The starting design was a nanobody of 124 residues, posed against a helical Hpt domain-containing protein from Sunxiuqinia elliptica. Both chains are numbered sequentially from their first residue, so the nanobody numbers follow no antibody scheme. Every complex described here, and every gain, loss or null result, is a computed estimate and not a measurement.

Target sequence: MSNKKNITSYSLKTVRAFAQDDEQSLRLILQSFVSSSQENLQRLKHDLKEGDSDELAELAHKMLAMFRQLEADEIVQLLKQLEEKNTPFEQREARAQQVIPLIEQLLQEIKTSYQLH

Starting nanobody sequence: QVQLVESGGGLVQAGGSLRLSCAASRRISVSNYLAWFRQAPGKEREFVAKIRSSGDSTTYGDSVKGRFTISRDNAEYLVYLQMDSLKPEDTAVYYCAALVIYPNGGIYDVEFYWGQGTQVTVSS

Backbone model:
């Protein structure tokens, strides 16, 4: 029962609705999500290290859309704060340091639950 | 980015028919799912039907099998839901949705798109 709450709450209800009991479809969707999110995390870490404030906000906006579909409310809230260009970079940097491990944990949980790469 | 706009909702008597249309603002690639969902007041959103972008694979929710038909017109970026033998329990807001998986820099990106919804009301 992969939709039980963990430290970071999320739901696969929307993904499963598109997959409709087709295991191949479910695995394709989840693998694509994991791969895309891993790439975005690397970019997020890079933008943070380089101090690229506008790039950080644009990336947060992109990631936010996807994690909303998984109802990952804590991750969504933190990504919204990263998206806020009017917030000083130091504050956004602190939010990024909070959200990165949560996303890594969520991705690892999905990978383990569905035996993904 | 893709925008989805539904049309064709309305009021119809039980036993009647309606055809919903969903227009996409641009071409959606072949590795995608196009779908209809619905949500009645006080209920969770329910899957209705999906079609793969190739147009050769369709799936229906149990409550609509045999009554609803999903189809698409790739030349005009349109998806249709033909609803026949309508029942009062089909009353809901119907949403067009797309799940798009596309290659980007050696990986695949995943995006979800939802329309604004169109009301269907089936009276006794």
């Amino acid at each position: 029962m992969s939709n039980k709450k963990n430290i970071t709450s999320y739901s696969l209800k929307t993904v499963r609705a598109f997959a409709q009991d087709d295991e191949q479809s479910l695995r394709l969707i989840l693998q694509s999500f994991v791969s895309s999110s891993q790439e975005n995390l690397q970019r997020l870490k890079h933008d943070l290290k380089e101090g690229d404030s506008d790039e950080l906000a644009e990336l947060a906006h992109k990631m936010l859309a996807m994690f909303r579909q998984l109802e990952a409310d804590e991750i969504v809230q933190l990504l919204k704060q990263l998206e806020e260009k009017n917030t000083p970079f130091e504050q956004r940097e602190a939010r990024a340091q909070q959200v990165i491990p949560l996303i890594e944990q969520l991705l690892q949980e999905i990978k383990t639950s569905y035996q993904l790469h | 980015q893709v925008q989805l706009v539904e049309s064709g909702g309305g009021l119809v008597q039980a036993g009647g028919s309606l055809r919903l249309s969903c227009a996409a603002s641009r071409r959606i690639s072949v590795s995608n799912y196009l779908a209809w969902f619905r949500q009645a007041p006080g209920k969770e959103r329910e899957f209705v039907a999906k079609i793969r972008s190739s147009g050769d694979s369709t799936t229906y929710g149990d409550s609509v099998k045999g009554r609803f038909t999903i189809s698409r017109d790739n030349a005009e970026y349109l998806v249709y839901l033909q609803m026949d033998s309508l029942k009062p329990e089909d009353t809901a807001v119907y949403y067009c949705a797309a799940l798009v998986i596309y290659p980007n820099g050696g990986i695949y990106d995943v995006e979800f798109y939802w329309g604004q919804g169109t009301q269907v009301t089936v009276s006794s």

The nanobody lay across the target's helices, with CDR3 supplying most of the contacts. At the centre was the target's F18, packed against by the binder's Y33 in CDR1, A97, L99 and F112 in CDR3, and F37 in the framework. I101 sat on the target's L28 and I29, V110 on S32 and M66, and I107 on S35 and E39. Polar contacts surrounded this greasy core. The side chain of K50 in CDR2 hydrogen-bonded to the backbone of F18 and A19, D109 formed a salt bridge with K62 and a hydrogen bond to S36, and the framework's E44 paired with K13.

The first round made two substitutions in CDR3, Y to L at position 108 and E to Y at position 111. Y108 had only grazed the target's S32 and S36, and E111 had only grazed M66. The pair was inferior by the score, so the baseline stayed as it was. L108 added a light touch on L28 and Y111 moved to K62, but the unchanged I101 lost its packing on I29. That lost apolar contact may have contributed to the drop.

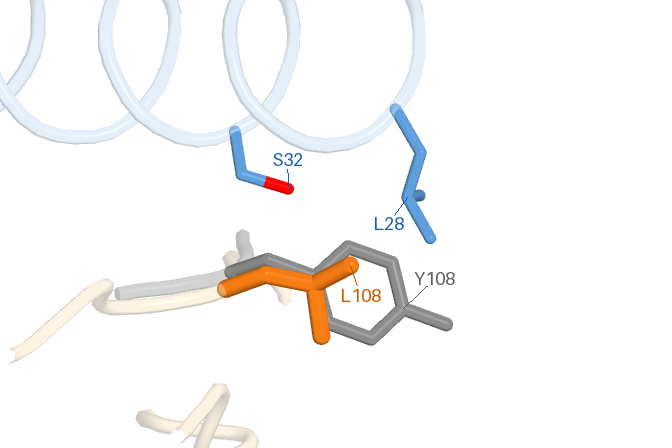
Close-up of Y to L at position 108, with the old side chain in gray, the new one in orange and the target's L28 and S32 in blue. Throughout, dashed lines are the polar contacts of just the one model drawn; the text follows the consensus of the predictions, so the two can differ.

The next round paired Y to I at position 33, in CDR1, with Y to L at position 108. Y33 packed on the target's F18 and hydrogen-bonded to S25, while Y108 still made only its faint contacts. The prediction put the pair level with the baseline, which was kept. I33 held on to F18 but could not bond to S25. R52 picked up a hydrogen bond there instead, which may have offset the loss.

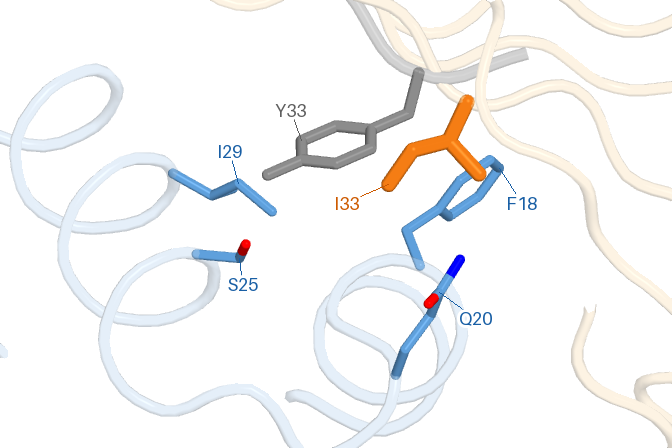
Close-up of Y to I at position 33, with the target's F18, Q20, S25 and I29.

A to V at position 97 was then combined with E to D at position 111. A97 packed on the target's F18, and E111 had its slight contact with M66. The double substitution came out behind in the prediction and was dropped. V97 still met F18, but D111 had no steady contact, and K50 gave up its hydrogen bond to the backbone of A19. The bulkier valine may have fitted less well in this crowded spot, though the pair cannot be separated.

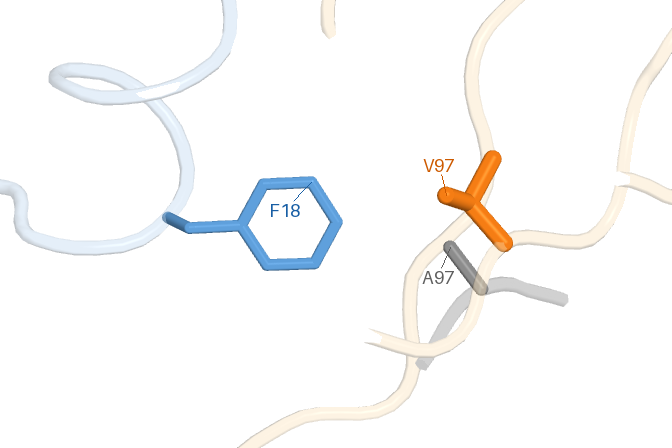
Close-up of A to V at position 97, with the target's F18.

Two adjacent CDR3 residues changed together in the following round: Y to R at position 108 and D to E at position 109. Y108 brushed the target's S32 and S36, whereas D109 held both S36 and K62. Computed binding went up, and the pair became the new baseline. E109 kept the hydrogen bond and the salt bridge, and R108 added only a light touch on L28. Contacts so little altered do not explain the gain.

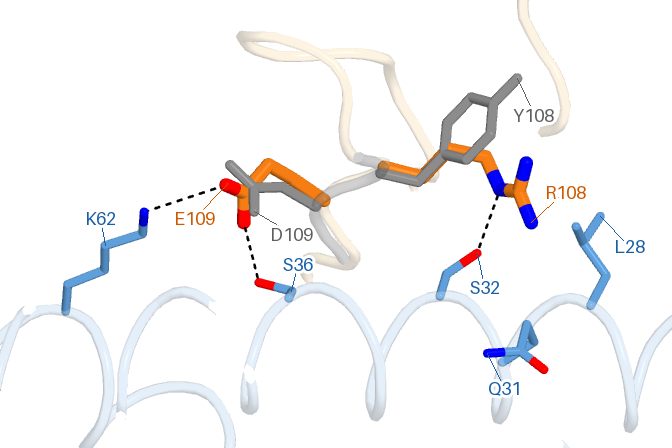
Close-up of Y to R at position 108 and D to E at position 109, with the target's L28, Q31, S32, S36 and K62.

On this new baseline, Y to I at position 33 returned, now alongside R to K at position 52 in CDR2. Y33 packed on the target's F18 and S25 and hydrogen-bonded to S25, while R52 merely skirted D22. The pair was superior by the score and was carried forward. K52 formed a salt bridge with D22 and took over the hydrogen bond to S25, and I33 stayed on F18. The new pairing of opposite charges probably helped, although no variant isolates it.

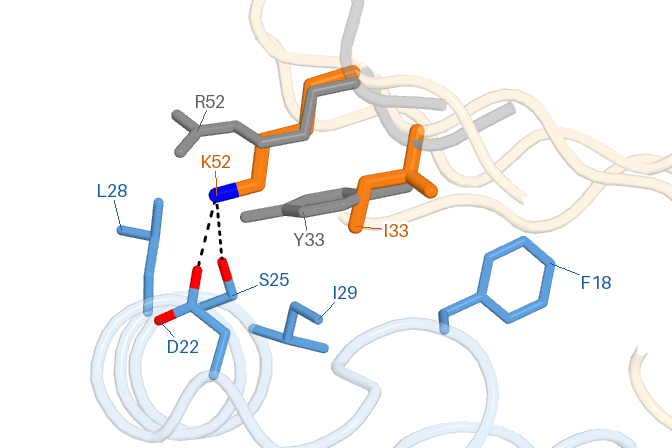
Close-up of Y to I at position 33 and R to K at position 52, with the target's F18, D22, S25, L28 and I29.

The next substitutions were I to D at position 107 and V to I at position 110, both in CDR3. I107 packed on the target's S36 and E39, and V110 on S32 and M66. Together they were predicted to destabilize the complex badly, and the baseline stood. D107 kept only a weak touch on S35. I110 gained F33, but E109 lost its bond to S36, I101 its packing on I29 and W114 its packing on F18. An acidic residue near E39 was probably unwelcome.

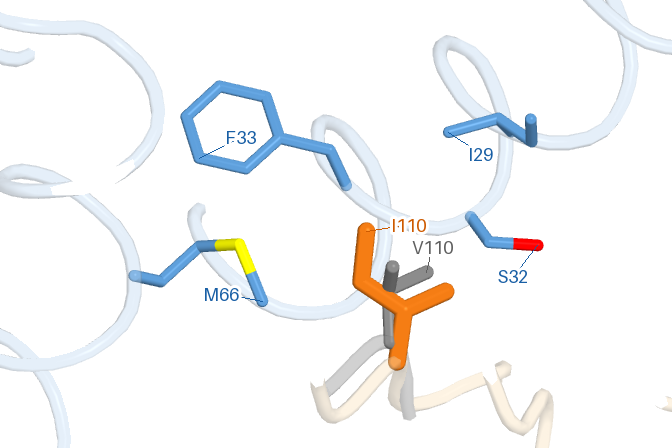
Close-up of V to I at position 110, with the target's I29, S32, F33 and M66.

K to H at position 52 was joined by L to A at position 99. K52 bridged to the target's D22 and hydrogen-bonded to S25, and L99 packed on F18 and I29. Computed binding went down by a wide margin, and neither substitution was kept. H52 had no steady contact, and A99 reached F18 but not I29. I101 also came away from I29, and F112 from T14. The losses fit a missing charge at one position and a side chain too short at the other.

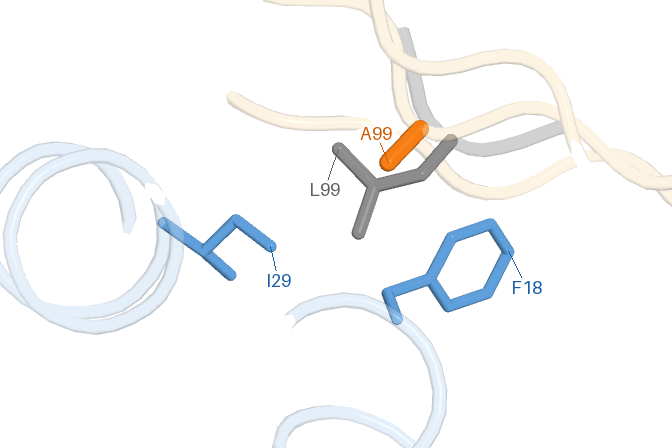
Close-up of L to A at position 99, with the target's F18 and I29.

In CDR1, V to G at position 30 was tried with S to L at position 31. Neither original residue had a steady contact with the target. This pair came out ahead in the prediction and became the baseline. G30 still touched nothing, while L31 lightly met the target's L28. An extra apolar contact may have helped, but it looks too slight to account for the whole gain.

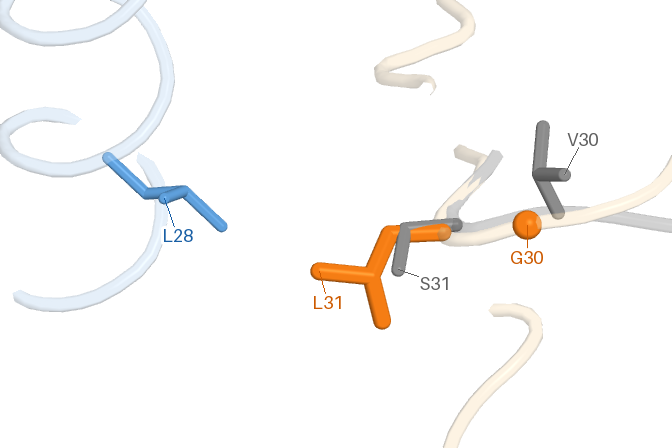
Close-up of V to G at position 30 and S to L at position 31, with the target's L28.

L to I at position 99 came next, with I to T at position 101. L99 packed on the target's F18 and I29, and I101 on L28 and I29. The combination was expected to hurt, and the baseline was retained. I99 kept both of its partners, but T101 only brushed L28 and S32, and I107 lost S36. New packing by L31, V110 and F112 did not make up the difference. The smaller, more polar threonine seems a poor match for this apolar patch.

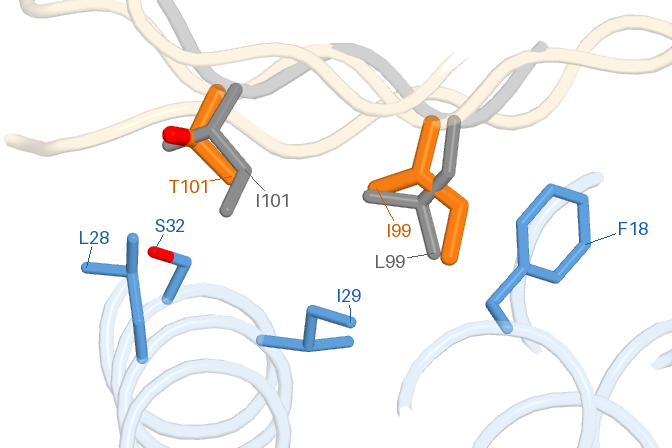
Close-up of L to I at position 99 and I to T at position 101, with the target's F18, L28, I29 and S32.

Another CDR3 pair was R to K at position 108 and F to L at position 112. R108 by now packed on the target's L28 and S32, and F112 covered T14, F18, M66 and Q69. The score hardly moved, and the baseline was left in place. K108 touched L28, S32 and S36 only lightly, and L112 kept F18 and Q69 while V110 gained F33. Lysine preserved the positive charge and leucine the apolar character, which may be why so little changed.

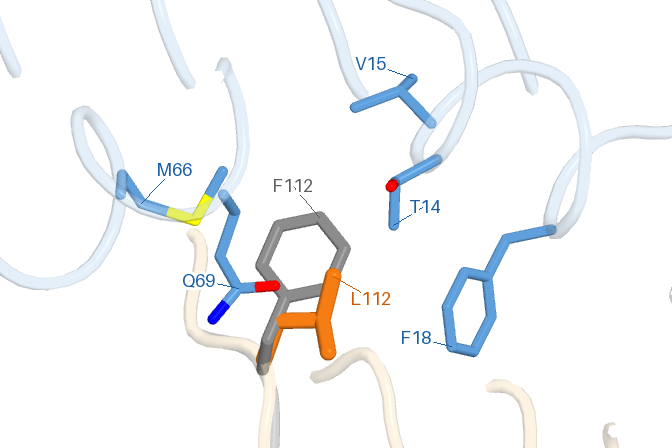
Close-up of F to L at position 112, with the target's T14, V15, F18, M66 and Q69.

K to I at position 50 was then tested with V to S at position 110. K50 hydrogen-bonded to the backbone of the target's F18 and A19 and packed on Q20, while V110 packed on S32 and M66. The result was far inferior by the score, and the baseline stayed. I50 packed on F18 and Q20, but its side chain cannot hydrogen-bond. S110 lost M66, and K52 lost its salt bridge with D22. Missing polar contacts at one position and missing apolar bulk at the other could both have contributed.

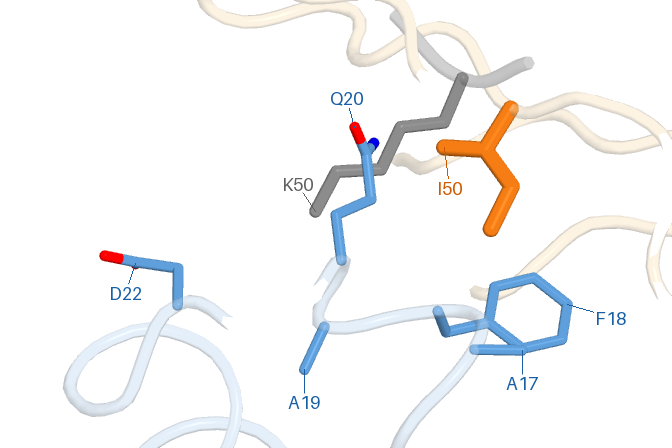
Close-up of K to I at position 50, with the target's A17, F18, A19, Q20 and D22.

The following round set I to H at position 107 beside R to S at position 108. I107 packed on the target's S36 and E39, and R108 on L28 and S32. The pair was predicted to destabilize the complex and was discarded. H107 packed on S35 and E39, but S108 retained only S32. E109 now lay close to the like-charged E39, and K52 lost its bond to S25. Serine's short, uncharged side chain may have given up too much at position 108.

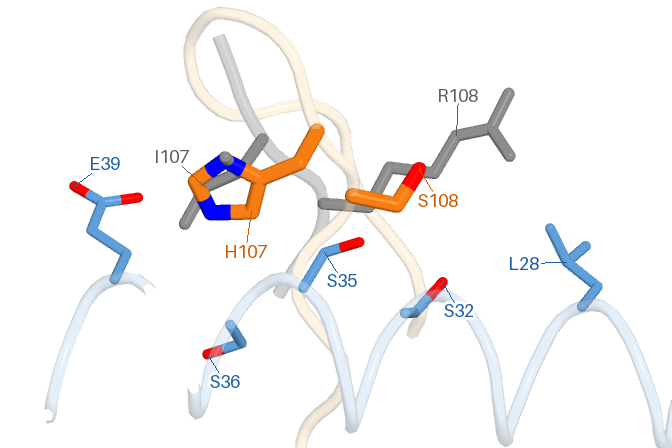
Close-up of I to H at position 107 and R to S at position 108, with the target's L28, S32, S35, S36 and E39.

A to V at position 97 came back, this time with E to I at position 111. As before, A97 packed on the target's F18 and E111 barely reached M66. Computed binding fell sharply, and the baseline held. V97 remained on F18, but I111 found no steady partner. Hydrogen bonds from K52 to S25 and from E109 to S36 disappeared, as did R108's packing on S32. The extra bulk at position 97 may again have been unhelpful.

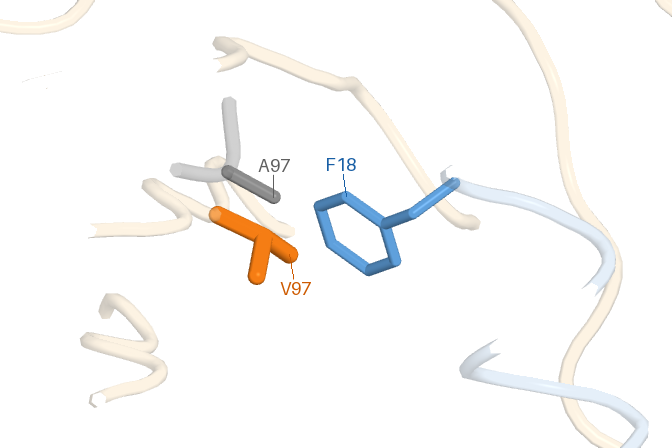
Close-up of A to V at position 97, with the target's F18.

Two prolines entered CDR3 together, Y to P at position 102 and V to P at position 110. Y102 had no steady contact, and V110 packed on the target's S32 and M66. The double substitution was expected to hurt, so the baseline was unchanged. P102 grazed S32, and P110 packed on I29, S32, F33 and M66. Even so, A35 lost F18, K52 lost its bond to S25 and I107 lost S36. The local contacts grew, so they do not explain the decline.

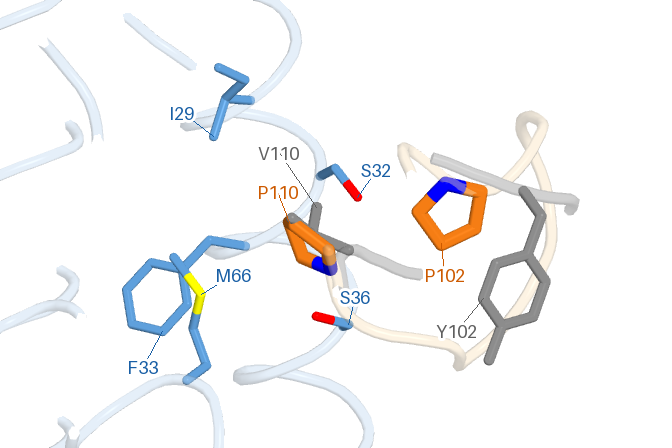
Close-up of Y to P at position 102 and V to P at position 110, with the target's I29, S32, F33, S36 and M66.

K to E at position 52 was next, again with Y to P at position 102. K52 held the target's D22 and S25, while Y102 touched nothing steadily. The pair fell behind in the prediction and went no further. E52 sat close to the like-charged D22, and P102 grazed S32. E109 gained a hydrogen bond to N40, but R108 lost L28 and S32, and I107 lost S36. Repulsion between the two acidic residues is a likely part of the cause.

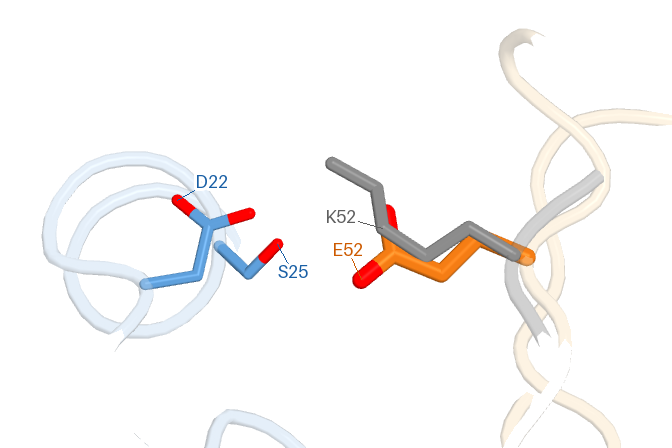
Close-up of K to E at position 52, with the target's D22 and S25.

L to A at position 31 was combined with I to N at position 101. L31 lightly touched the target's L28, and I101 packed on L28 and I29. The prediction was much worse, and both residues were left as they had been. A31 made no steady contact. N101 hydrogen-bonded to S32 but abandoned the apolar pair, while R108 lost L28 and S32 and K52 its bond to S25. One new hydrogen bond probably could not repay the lost apolar packing.

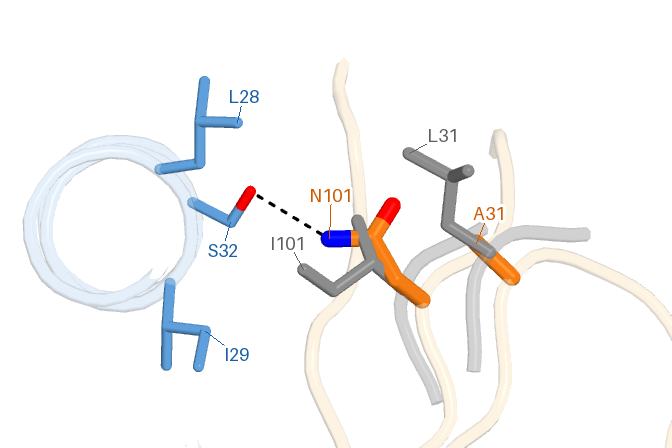
Close-up of L to A at position 31 and I to N at position 101, with the target's L28, I29 and S32.

I to L at position 33 was tried with R to F at position 108. I33 packed on the target's F18, and R108 on L28 and S32. The pair was inferior by the score, and the baseline survived. L33 stayed on F18, F108 only skimmed S32 and S36, and K52 lost its bond to S25. Replacing a charged side chain with an aromatic one may have suited position 108 poorly.

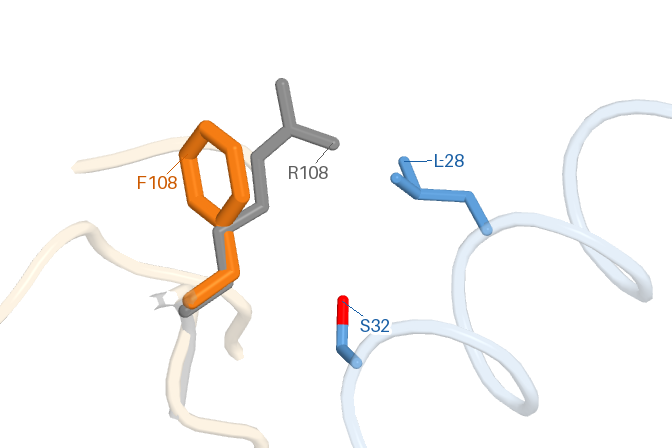
Close-up of R to F at position 108, with the target's L28 and S32.

The best design overall was therefore the baseline set when G30 and L31 came in. It also carried I33, K52, R108 and E109, and it was predicted to be far better than the starting nanobody, with a confidently modelled interface.

Final nanobody sequence: QVQLVESGGGLVQAGGSLRLSCAASRRISGLNILAWFRQAPGKEREFVAKIKSSGDSTTYGDSVKGRFTISRDNAEYLVYLQMDSLKPEDTAVYYCAALVIYPNGGIREVEFYWGQGTQVTVSS

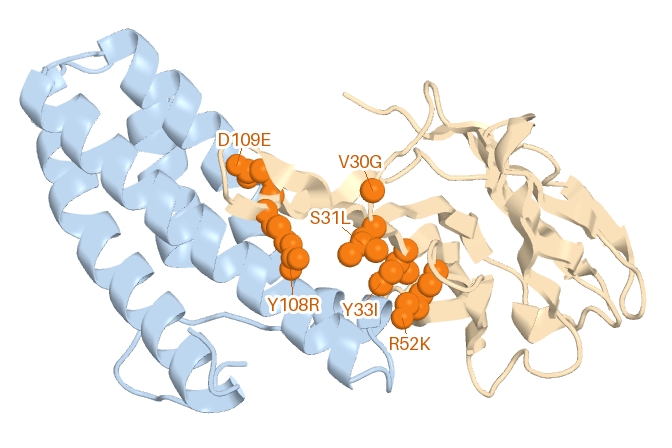
The whole final complex, with the target in pale blue, the binder in pale orange and the side chains that differ from the start as orange spheres.

Taken together, the predictions favor a binder that covers the target's F18, L28 and I29 with apolar side chains and ties down the polar rim. Positions 99 and 101 carry much of that core. Leucine and isoleucine were the best residues tried there, and trimming or polar replacement accompanied losses. Position 33 accepted isoleucine against F18, provided that something else bonded to S25. Position 97 is best left as alanine, since valine lost ground in both of its pairings. At position 112, leucine stood in for phenylalanine without a clear cost, at least alongside lysine at position 108.

Around that core, lysine at position 52 suits D22 and S25, while histidine and glutamate there came with losses. Lysine at position 50 should keep its bonds to the backbone of F18 and A19, and an acidic residue at position 109 can serve S36 and K62. A long, positively charged residue looks favorable at position 108, though its contacts are modest. Position 107 favors an apolar side chain, and acid near E39 is best avoided. Valine remained the safest choice at position 110, as did the original residues at positions 102 and 111. Because the substitutions were tested in pairs, each of these preferences is a computed tendency and not an isolated effect.